Engineer: Which surface does the binder cover on this Sphingomonas DUF4879 domain-containing protein?

Target: MRPFIPFVVLLATAALADTAPPLSGVAIVSVASPQAGAEPIAPRQTETQRRHAPGPVTVTVEEAGIGGARLTMIDGAARTLPSTTRPLCGPQRAAGACRTGESIAGLEITYRLTGVASGQTFTFRDRSASGPGAPIDTAITIR

Starting binder: MKIIRYVEVRNKNNELVKVYFEADPNDKPFLIELDVDGEPHYLLIVKKEDGTLKQYYIDGDGEII

Predicted starting complex, target first:
């Protein structure tokens, strides 16, 4: 039985599986542009304080938990936007590579927006991957 | 009854790697691609029939850690 096929697969799979948290929150945490630099976005802030538009803008969203139905909108119209995603690792939600045995608590997603005019509103919506649930939205009006 | 399934990912050298994991027949896996300092990592999410989620972190070599 020992010199057999599945020993490596069973070892790797059994040792590393963990439970992923359902999506419980989303927040826009940063808006950045070449003209205004990176602006941190406070909880409940609905409009940028700096003038980032017109021009390219990046918007960073943090998710608590794991979503499965991301949607991004500009002025209520769906847009496919290029993005990069970093894991938020462990209970402190530290961005970067997770350590061995550390589970992902959420995601940091940075969207690149082109052609943004002053006064347009970016909206991020997602739903938990773990089952049916209400969507969770966050939005920011970009000056 | 557990079965062995796999997903395919691109490792940090842009090579296809099969990542194997133990699953139930009705499990629904999906991948989230991650950018870790310019290196591709992945989160493999496996949705169980009862709605719970299992996660596997796949590093830049295509290995579960």
């Amino acid at each position: 039985m020992r010199p057999f096929i599945p020993f490596v697969v069973l070892l790797a799979t059994a040792a590393l599986a963990d439970t992923a948290p359902p999506l419980s929150g989303v927040a826009i945490v940063s808006v950045a542009s070449p003209q205004a630099g990176a602006e941190p976005i406070a909880p409940r802030q609905t409009e940028t304080q700096r003038r980032h538009a017109p021009g390219p803008v990046t918007v960073t969203v943090e998710e608590a938990g794991i979503g499965g139905a991301r949607l991004t909108m500009i002025d209520g119209a769906a847009r496919t936007l290029p993005s990069t995603t970093r894991p938020l690792c462990g209970p402190q939600r530290a961005a970067g590579a997770c350590r061995t045995g550390e589970s992902i608590a959420g995601l940091e997603i940075t969207y690149r927006l082109t052609g943004v005019a002053s006064g347009q509103t970016f909206t991020f919506r997602d739903r938990s991957a773990s089952g049916p649930g209400a969507p969770i939205d966050t939005a920011i009006t970009i000056r | 009854m557990k079965i062995i399934r796999y997903v395919e990912v691109r490792n940090k050298n842009n090579e296809l790697v099969k990542v194997y994991f133990e699953a139930d027949p009705n499990d629904k896996p999906f991948l989230i691609e991650l950018d870790v300092d310019g290196e591709p990592h992945y989160l493999l999410i496996v949705k169980k029939e009862d709605g719970t989620l299992k996660q596997y972190y796949i590093d830049g070599d295509g290995e579960i850690i």

Analyst: It covers an exposed strand, a stretch near the N-terminus and neighboring loops. Binder strand 3 pairs with target Thr85, and strand 5 with target Asp18 and Ala20. Between them, binder side chains meet the target's nonpolar Ile66, Pro87, Ile104 and Leu107. All structures and outcomes here are computed, not measured, so real binding may differ.

Engineer: Compare L34F+I64L with the starting binder: which binds more tightly?

Analyst: The starting binder is predicted to, by far. Its Leu34, on strand 3, rests against target Thr85 and Pro87, while Ile64 makes no lasting contact. The variant cannot be placed reliably, perhaps because a rigid phenyl ring fits poorly there.

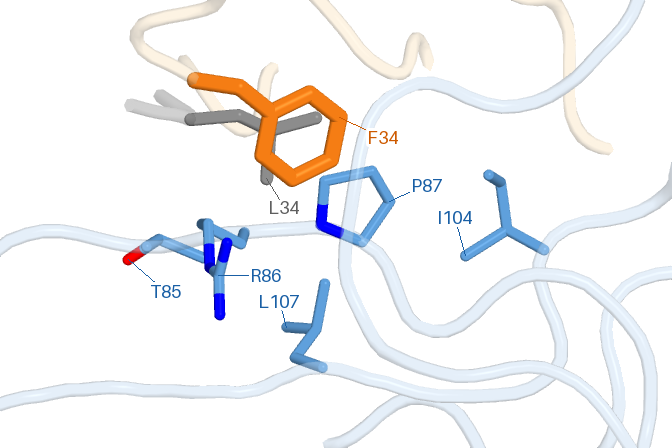
Binder L34F near target Thr85 and Pro87, with the old side chain gray, the new one orange and target residues blue. In every panel, a dashed line is a polar contact in that particular model; the description keeps to bonds found in a majority of the models.

Engineer: After E33I+Q55E, does it bind more or less avidly?

Analyst: Less avidly, the prediction says. Binder position 33 only grazes target Thr85 either way. Glu55 keeps the backbone pairing with target Asp18 but loses glutamine's hydrogen bond to the target Thr19 backbone. It also puts two negative charges close together, which may outweigh a new contact between binder Tyr56 and target Leu16.

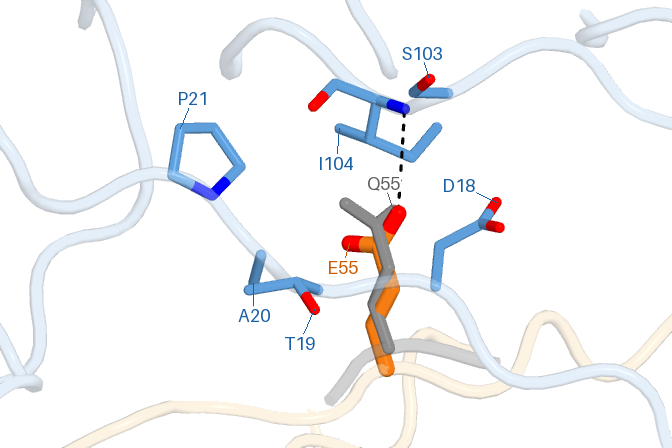
Binder Q55E beside target Asp18, Thr19 and Ala20.

Engineer: Is E22V+D35T+Y57T a stronger binder or a weaker one?

Analyst: A stronger one, as modelled, and it becomes the current lead. The contacts don't explain why. Binder position 22 is off the interface, Thr35 keeps the backbone bond to target Thr85, and Thr57 only brushes target Ile104, where tyrosine sat snugly. Binder Gln55 even loses its bond to target Thr19.

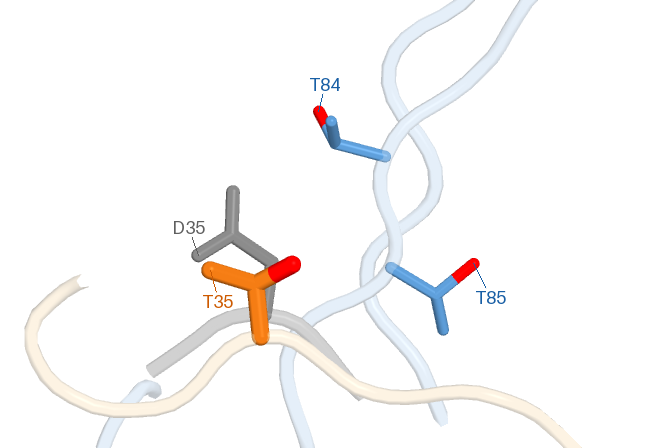
Binder D35T beside target Thr84 and Thr85.

Engineer: Would E33T+T35Y+L53I be a stronger or weaker candidate?

Analyst: Much weaker in the prediction, with no dependable placement. In the lead, binder Thr35 pairs with target Thr85, and Leu53 pairs with target Ala20 while touching Ala129 and Ser130. Both paired strands change at once, so the cause is ambiguous, though isoleucine's branch near the backbone might not suit Leu53's site.

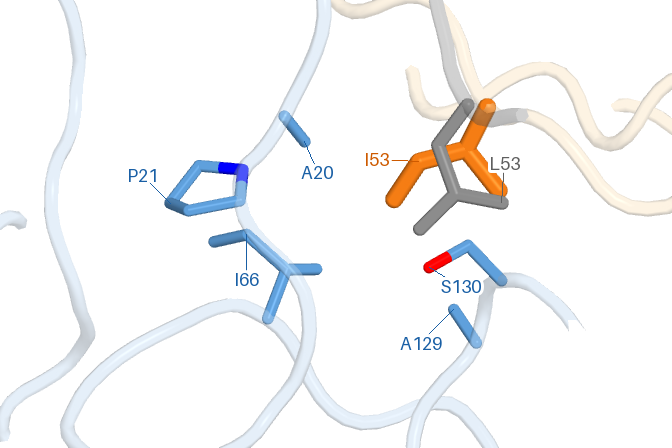
Binder L53I near target Ala20, Ala129 and Ser130.

Engineer: I'm deciding whether to order P29V+I32D. Does it bind better or worse than the current lead?

Analyst: Predicted binding is far worse, and no clear complex emerges. Binder Pro29 has no regular target partner, but Ile32 lies against target Leu107. Burying aspartate's charge beside that hydrocarbon would probably be costly.

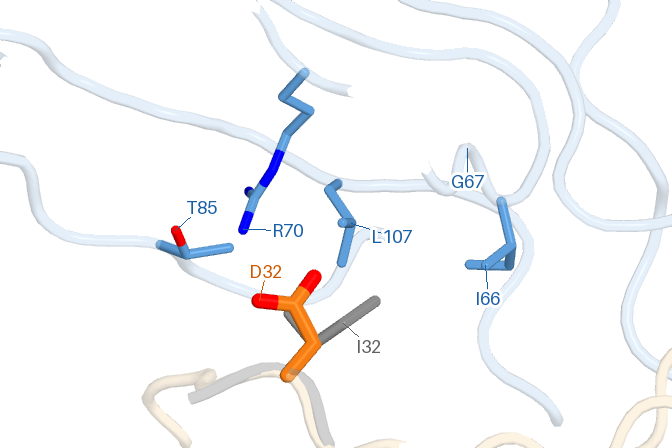
Binder I32D overlaid on the earlier pose, near target Arg70 and Leu107.

Engineer: Does F30Y+I32L+L53E make the binder less effective?

Analyst: Yes, it is expected to be far less effective, with its position unresolved. Three hydrophobic contacts change: binder Phe30 on target Ala129, Ile32 on target Leu107, and Leu53 among target Ala20, Ala129 and Ser130. Glutamate seems ill suited to that largely nonpolar patch, but no mutation is isolated.

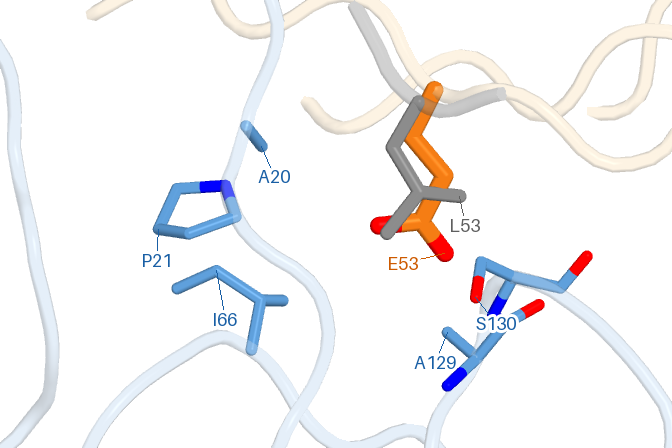
Binder L53E overlaid on the earlier pose, near target Ala20, Ala129 and Ser130.

Engineer: Which binds more tightly, F30I+T35N+T57Y+I65Q or the current lead?

Analyst: The lead, by a wide computed margin. Binder Asn35 preserves the pairing with target Thr85, Tyr57 regains target Ile104, and Gln65 grazes target Ala15. Binder Lys54 also picks up target Ala17. The visible loss is at binder position 30, where isoleucine no longer reaches target Ala129, suggesting that phenylalanine's length matters.

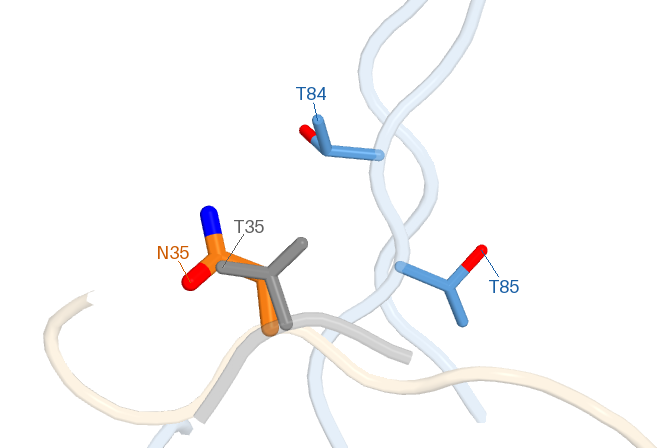
Binder T35N beside target Thr84 and Thr85.

Engineer: With G51Y+K54H+Q55Y, is binding more or less avid?

Analyst: Far less avid in the model, which finds no convincing arrangement. All three sit on binder strand 5. Gly51 and Lys54 touch the target lightly, whereas Gln55 fits against target Asp18, Ala20 and Ile104 and bonds to the Ile104 backbone. Three new rings may crowd this edge.

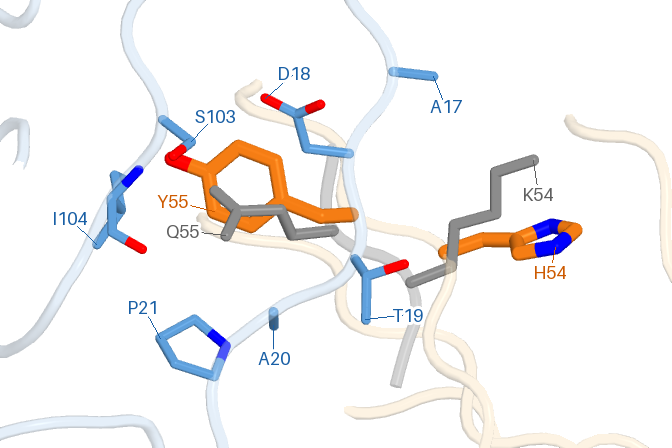
Binder Q55Y+K54H overlaid on the earlier pose, near target Asp18, Thr19 and Ala20.

Engineer: Which describes I32V+L34M+K47M+T57N, stronger or weaker?

Analyst: Much weaker by prediction, with no trustworthy docking. Valine shortens the binder side chain facing target Leu107, and flexible methionine replaces the leucine on target Pro87. On binder strand 4, Met47 cannot donate lysine's hydrogen bond to the target Ala129 backbone. Any of these could contribute; binder Thr57 had little contact to lose.

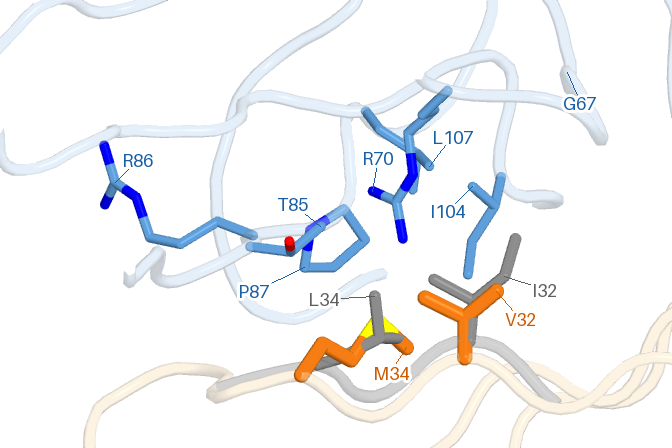
Binder I32V+L34M overlaid on the earlier pose, near target Thr85, Pro87 and Leu107.

Engineer: Is T35D+V36I+L43A+T57Y a stronger or weaker candidate?

Analyst: Stronger, according to the prediction, so this step supplies the new lead. Binder Ile36, one carbon larger than valine, adds target Gly96 to its contacts with Pro87 and Ala97. The restored Asp35 touches target Thr84. Ala43 largely withdraws from target Ile104, while the returning Tyr57 covers target Ala97, Cys98 and Ile104. The smaller residue may make room for the ring, but credit belongs to the set.

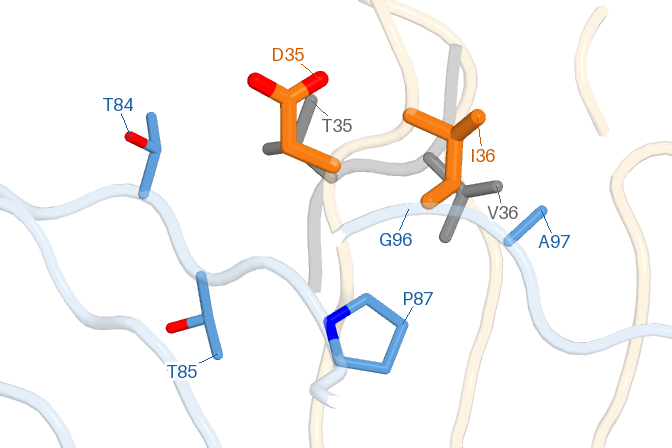
Binder V36I+T35D near target Thr84, Thr85, Pro87, Gly96 and Ala97.

Engineer: If I order D35L+L53V+K54H+Q55H, should I expect better or worse binding?

Analyst: Expect far worse; the model cannot settle on a complex. In the lead, binder Leu53 also reaches target Ile66, Lys54 bonds to target Thr19, and Gln55 bonds to the target Ile104 backbone. Valine is shorter, and histidines may not reproduce those bonds. Binder Asp35, in the other strand pairing, changes too.

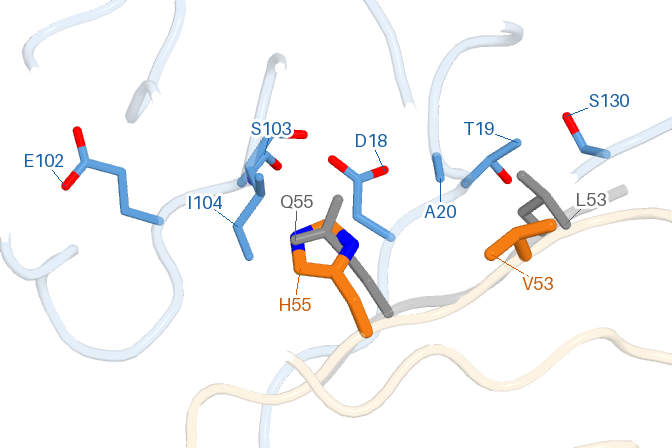
Binder Q55H+L53V near target Asp18, Ala20, Ile104 and Ser130.

Engineer: Does I32L+D35N leave the binder less effective?

Analyst: Yes, a large drop is predicted, and the placement becomes uncertain. Binder Asn35 paired with target Thr85 in an earlier step, so suspicion falls more on Leu32. It is as hydrophobic as isoleucine, but branches differently and may fit target Leu107 poorly.

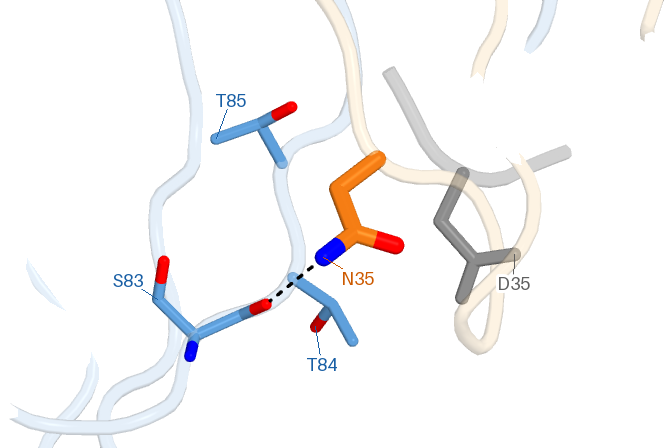
Binder D35N beside target Ser83, Thr84 and Thr85.

Engineer: Compare V22E+D35T+Y57F+I65Q with the current lead: which holds the target more tightly?

Analyst: The lead is favored heavily in the prediction. Binder Phe57 lacks only tyrosine's hydroxyl, yet loses target Ala97 and Cys98 and scarcely meets Ile104. Thr35 keeps its backbone bond but gives up target Thr84, Gln65 leaves the target loop it had skimmed, and position 22 stays off the interface. Thinner coverage may explain the drop.

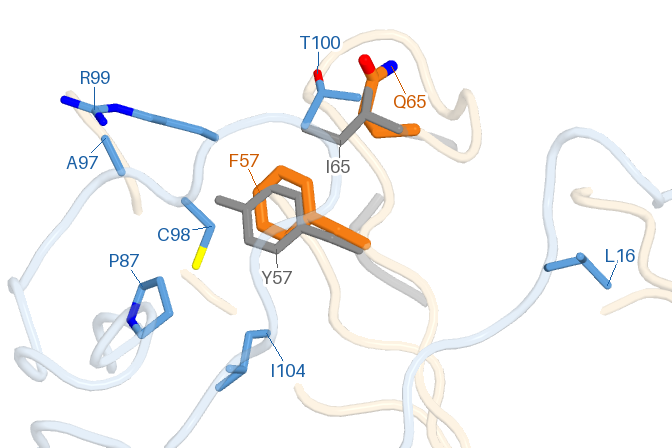
Binder Y57F+I65Q near target Ala97, Cys98, Thr100 and Ile104.

Engineer: After I36T+Y57I+I65H, does it bind more or less avidly?

Analyst: Much less avidly, as computed. Binder Thr36, smaller and more polar, keeps target Pro87 and Ala97 but loses Gly96. Ile57 keeps target Cys98 and Ile104 but loses Ala97, and His65 merely grazes target Ala15. Again the binder covers less of that loop.

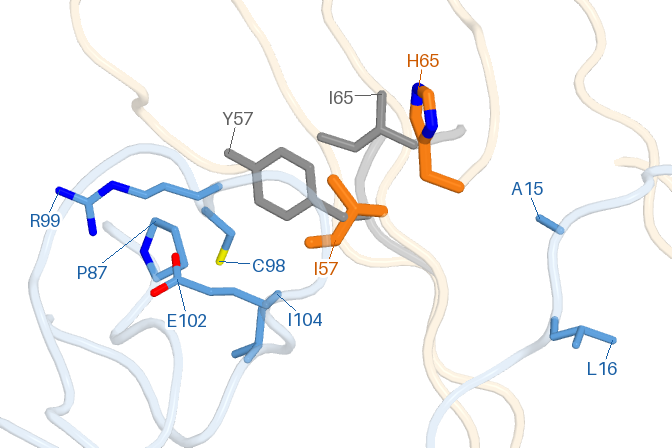
Binder Y57I+I65H near target Ala15, Cys98 and Ile104.

Engineer: Is D24E+Y57L stronger or weaker than the current lead?

Analyst: Weaker, the model indicates. Binder position 24 is in a loop without stable target contact. Leu57 retains target Cys98 and Ile104 but misses Ala97, and binder Ile36 slips off target Gly96. In this lead, tyrosine seems to fill the space better than an aliphatic side chain.

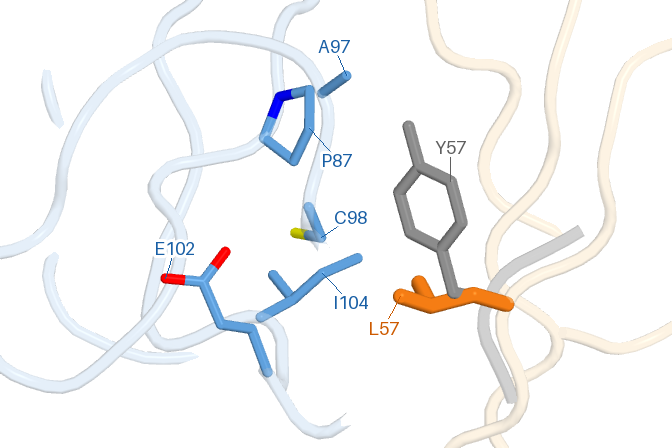
Binder Y57L near target Ala97, Cys98 and Ile104.

Engineer: Would I4Y+Y20W make a stronger or weaker candidate?

Analyst: A stronger one by prediction, and it takes over as lead. These binder positions, on strands 1 and 2, make no consistent target contact before or after. Larger aromatics might steady the binder's own fold, but the interface offers no explanation.

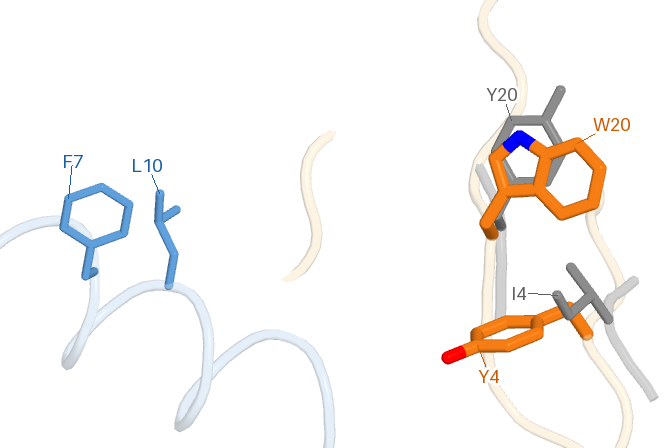
Binder I4Y+Y20W with target Phe7 and Leu10.

Engineer: Before I order L53R+K54A+Q55D+Y56V, does it bind better or worse?

Analyst: Far worse in the model, and in a different pose. Binder strand 5 loses its pairing with target Asp18 and Ala20. Arg53 moves to target Pro21 and the Ile104 backbone, while Asp55 pairs with target Gly101. Ala54 loses target Ala17 and Thr19, and Val56 abandons target Leu16 and Ala17. The original side chains probably help hold the strand in register.

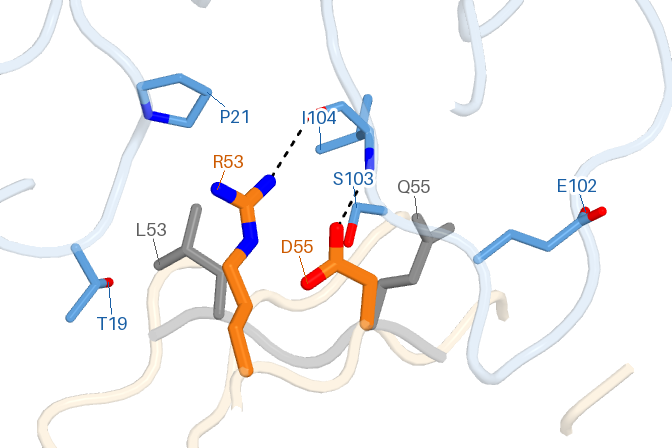
Binder Q55D+L53R near target Pro21, Ser103 and Ile104, with the old binder overlaid on the new pose.

Engineer: Does F30L+L34F+D35Y+Q55M render the binder less effective?

Analyst: Yes, far less in the prediction, with no reliable binding position. Binder strand 3 changes where it meets target Ala129, Pro87 and Thr85. Met55 also lacks the amide that bonds to the backbone of target Thr19 and Ile104. With both strands altered, no single cause stands out.

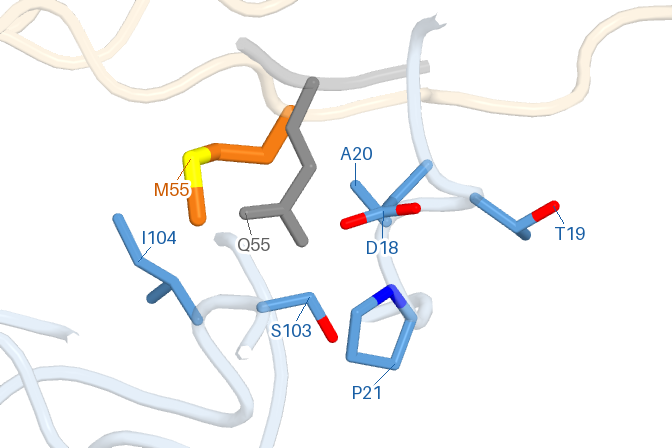
Binder Q55M overlaid on the earlier pose, near target Asp18, Thr19 and Ile104.

Engineer: Which binds more tightly, F30H+I36W+K47T or the current lead?

Analyst: The lead, by a large predicted margin. Binder His30 hardly touches target Ala129, and bulky Trp36 trades target Gly96 for Cys98. Thr47 keeps the bond to target Ala129 and adds Ser130. Elsewhere, binder Leu53 loses target Ile66 and Gln55 its bond to target Thr19, suggesting a subtly shifted fit.

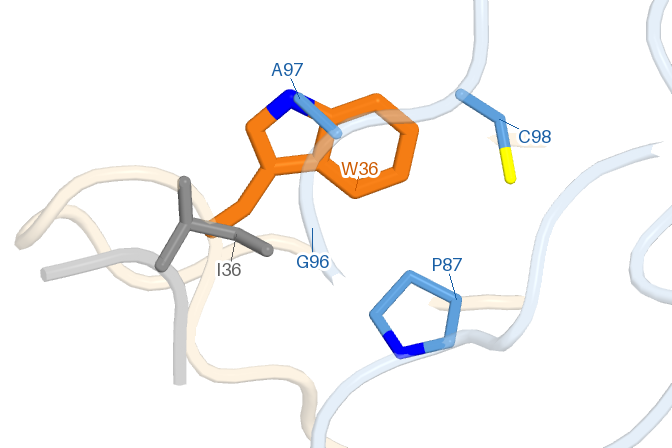
Binder I36W near target Pro87, Gly96, Ala97 and Cys98.

Engineer: Which design is best overall?

Analyst: The one carrying I4Y+Y20W+E22V+V36I+L43A relative to the start. It is predicted to bind far better, with a confidently modelled interface.

Final binder: MKIYRYVEVRNKNNELVKVWFVADPNDKPFLIELDIDGEPHYALIVKKEDGTLKQYYIDGDGEII

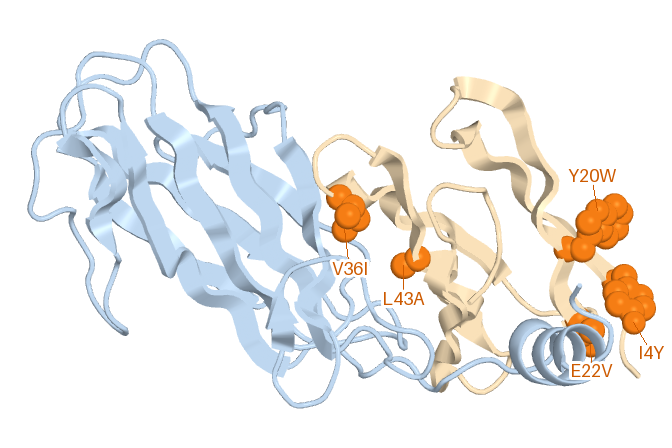
The final complex, with the target pale blue, the binder pale orange and side chains differing from the start as orange spheres.

Engineer: So what does this target want from a binder?

Analyst: The predictions favor two backbone pairings: binder position 35 with target Thr85, and binder positions 53 and 55 with target Ala20 and Asp18. Aspartate and threonine both serve at 35.

Around those, they favor closely fitted hydrophobic side chains: binder Phe30 on target Ala129, Ile32 on Leu107, Leu34 on Pro87, Ile36 on Pro87, Gly96 and Ala97, and Ile45 and Leu53 on Ile66. Binder Tyr56 covers target Leu16 and Ala17, and Tyr57, alongside a small Ala43, covers target Cys98 and Ile104. Hydrogen bonds come from binder Lys47 to target Ala129, Lys54 to Thr19, and a neutral Gln55 to Thr19 and Ile104.

They disfavor charge at binder positions 32 and 53, acids at 55, and reshaping the residues at 30, 32, 34 and 53, even conservatively. Because every step combines mutations, each of these preferences remains an inference.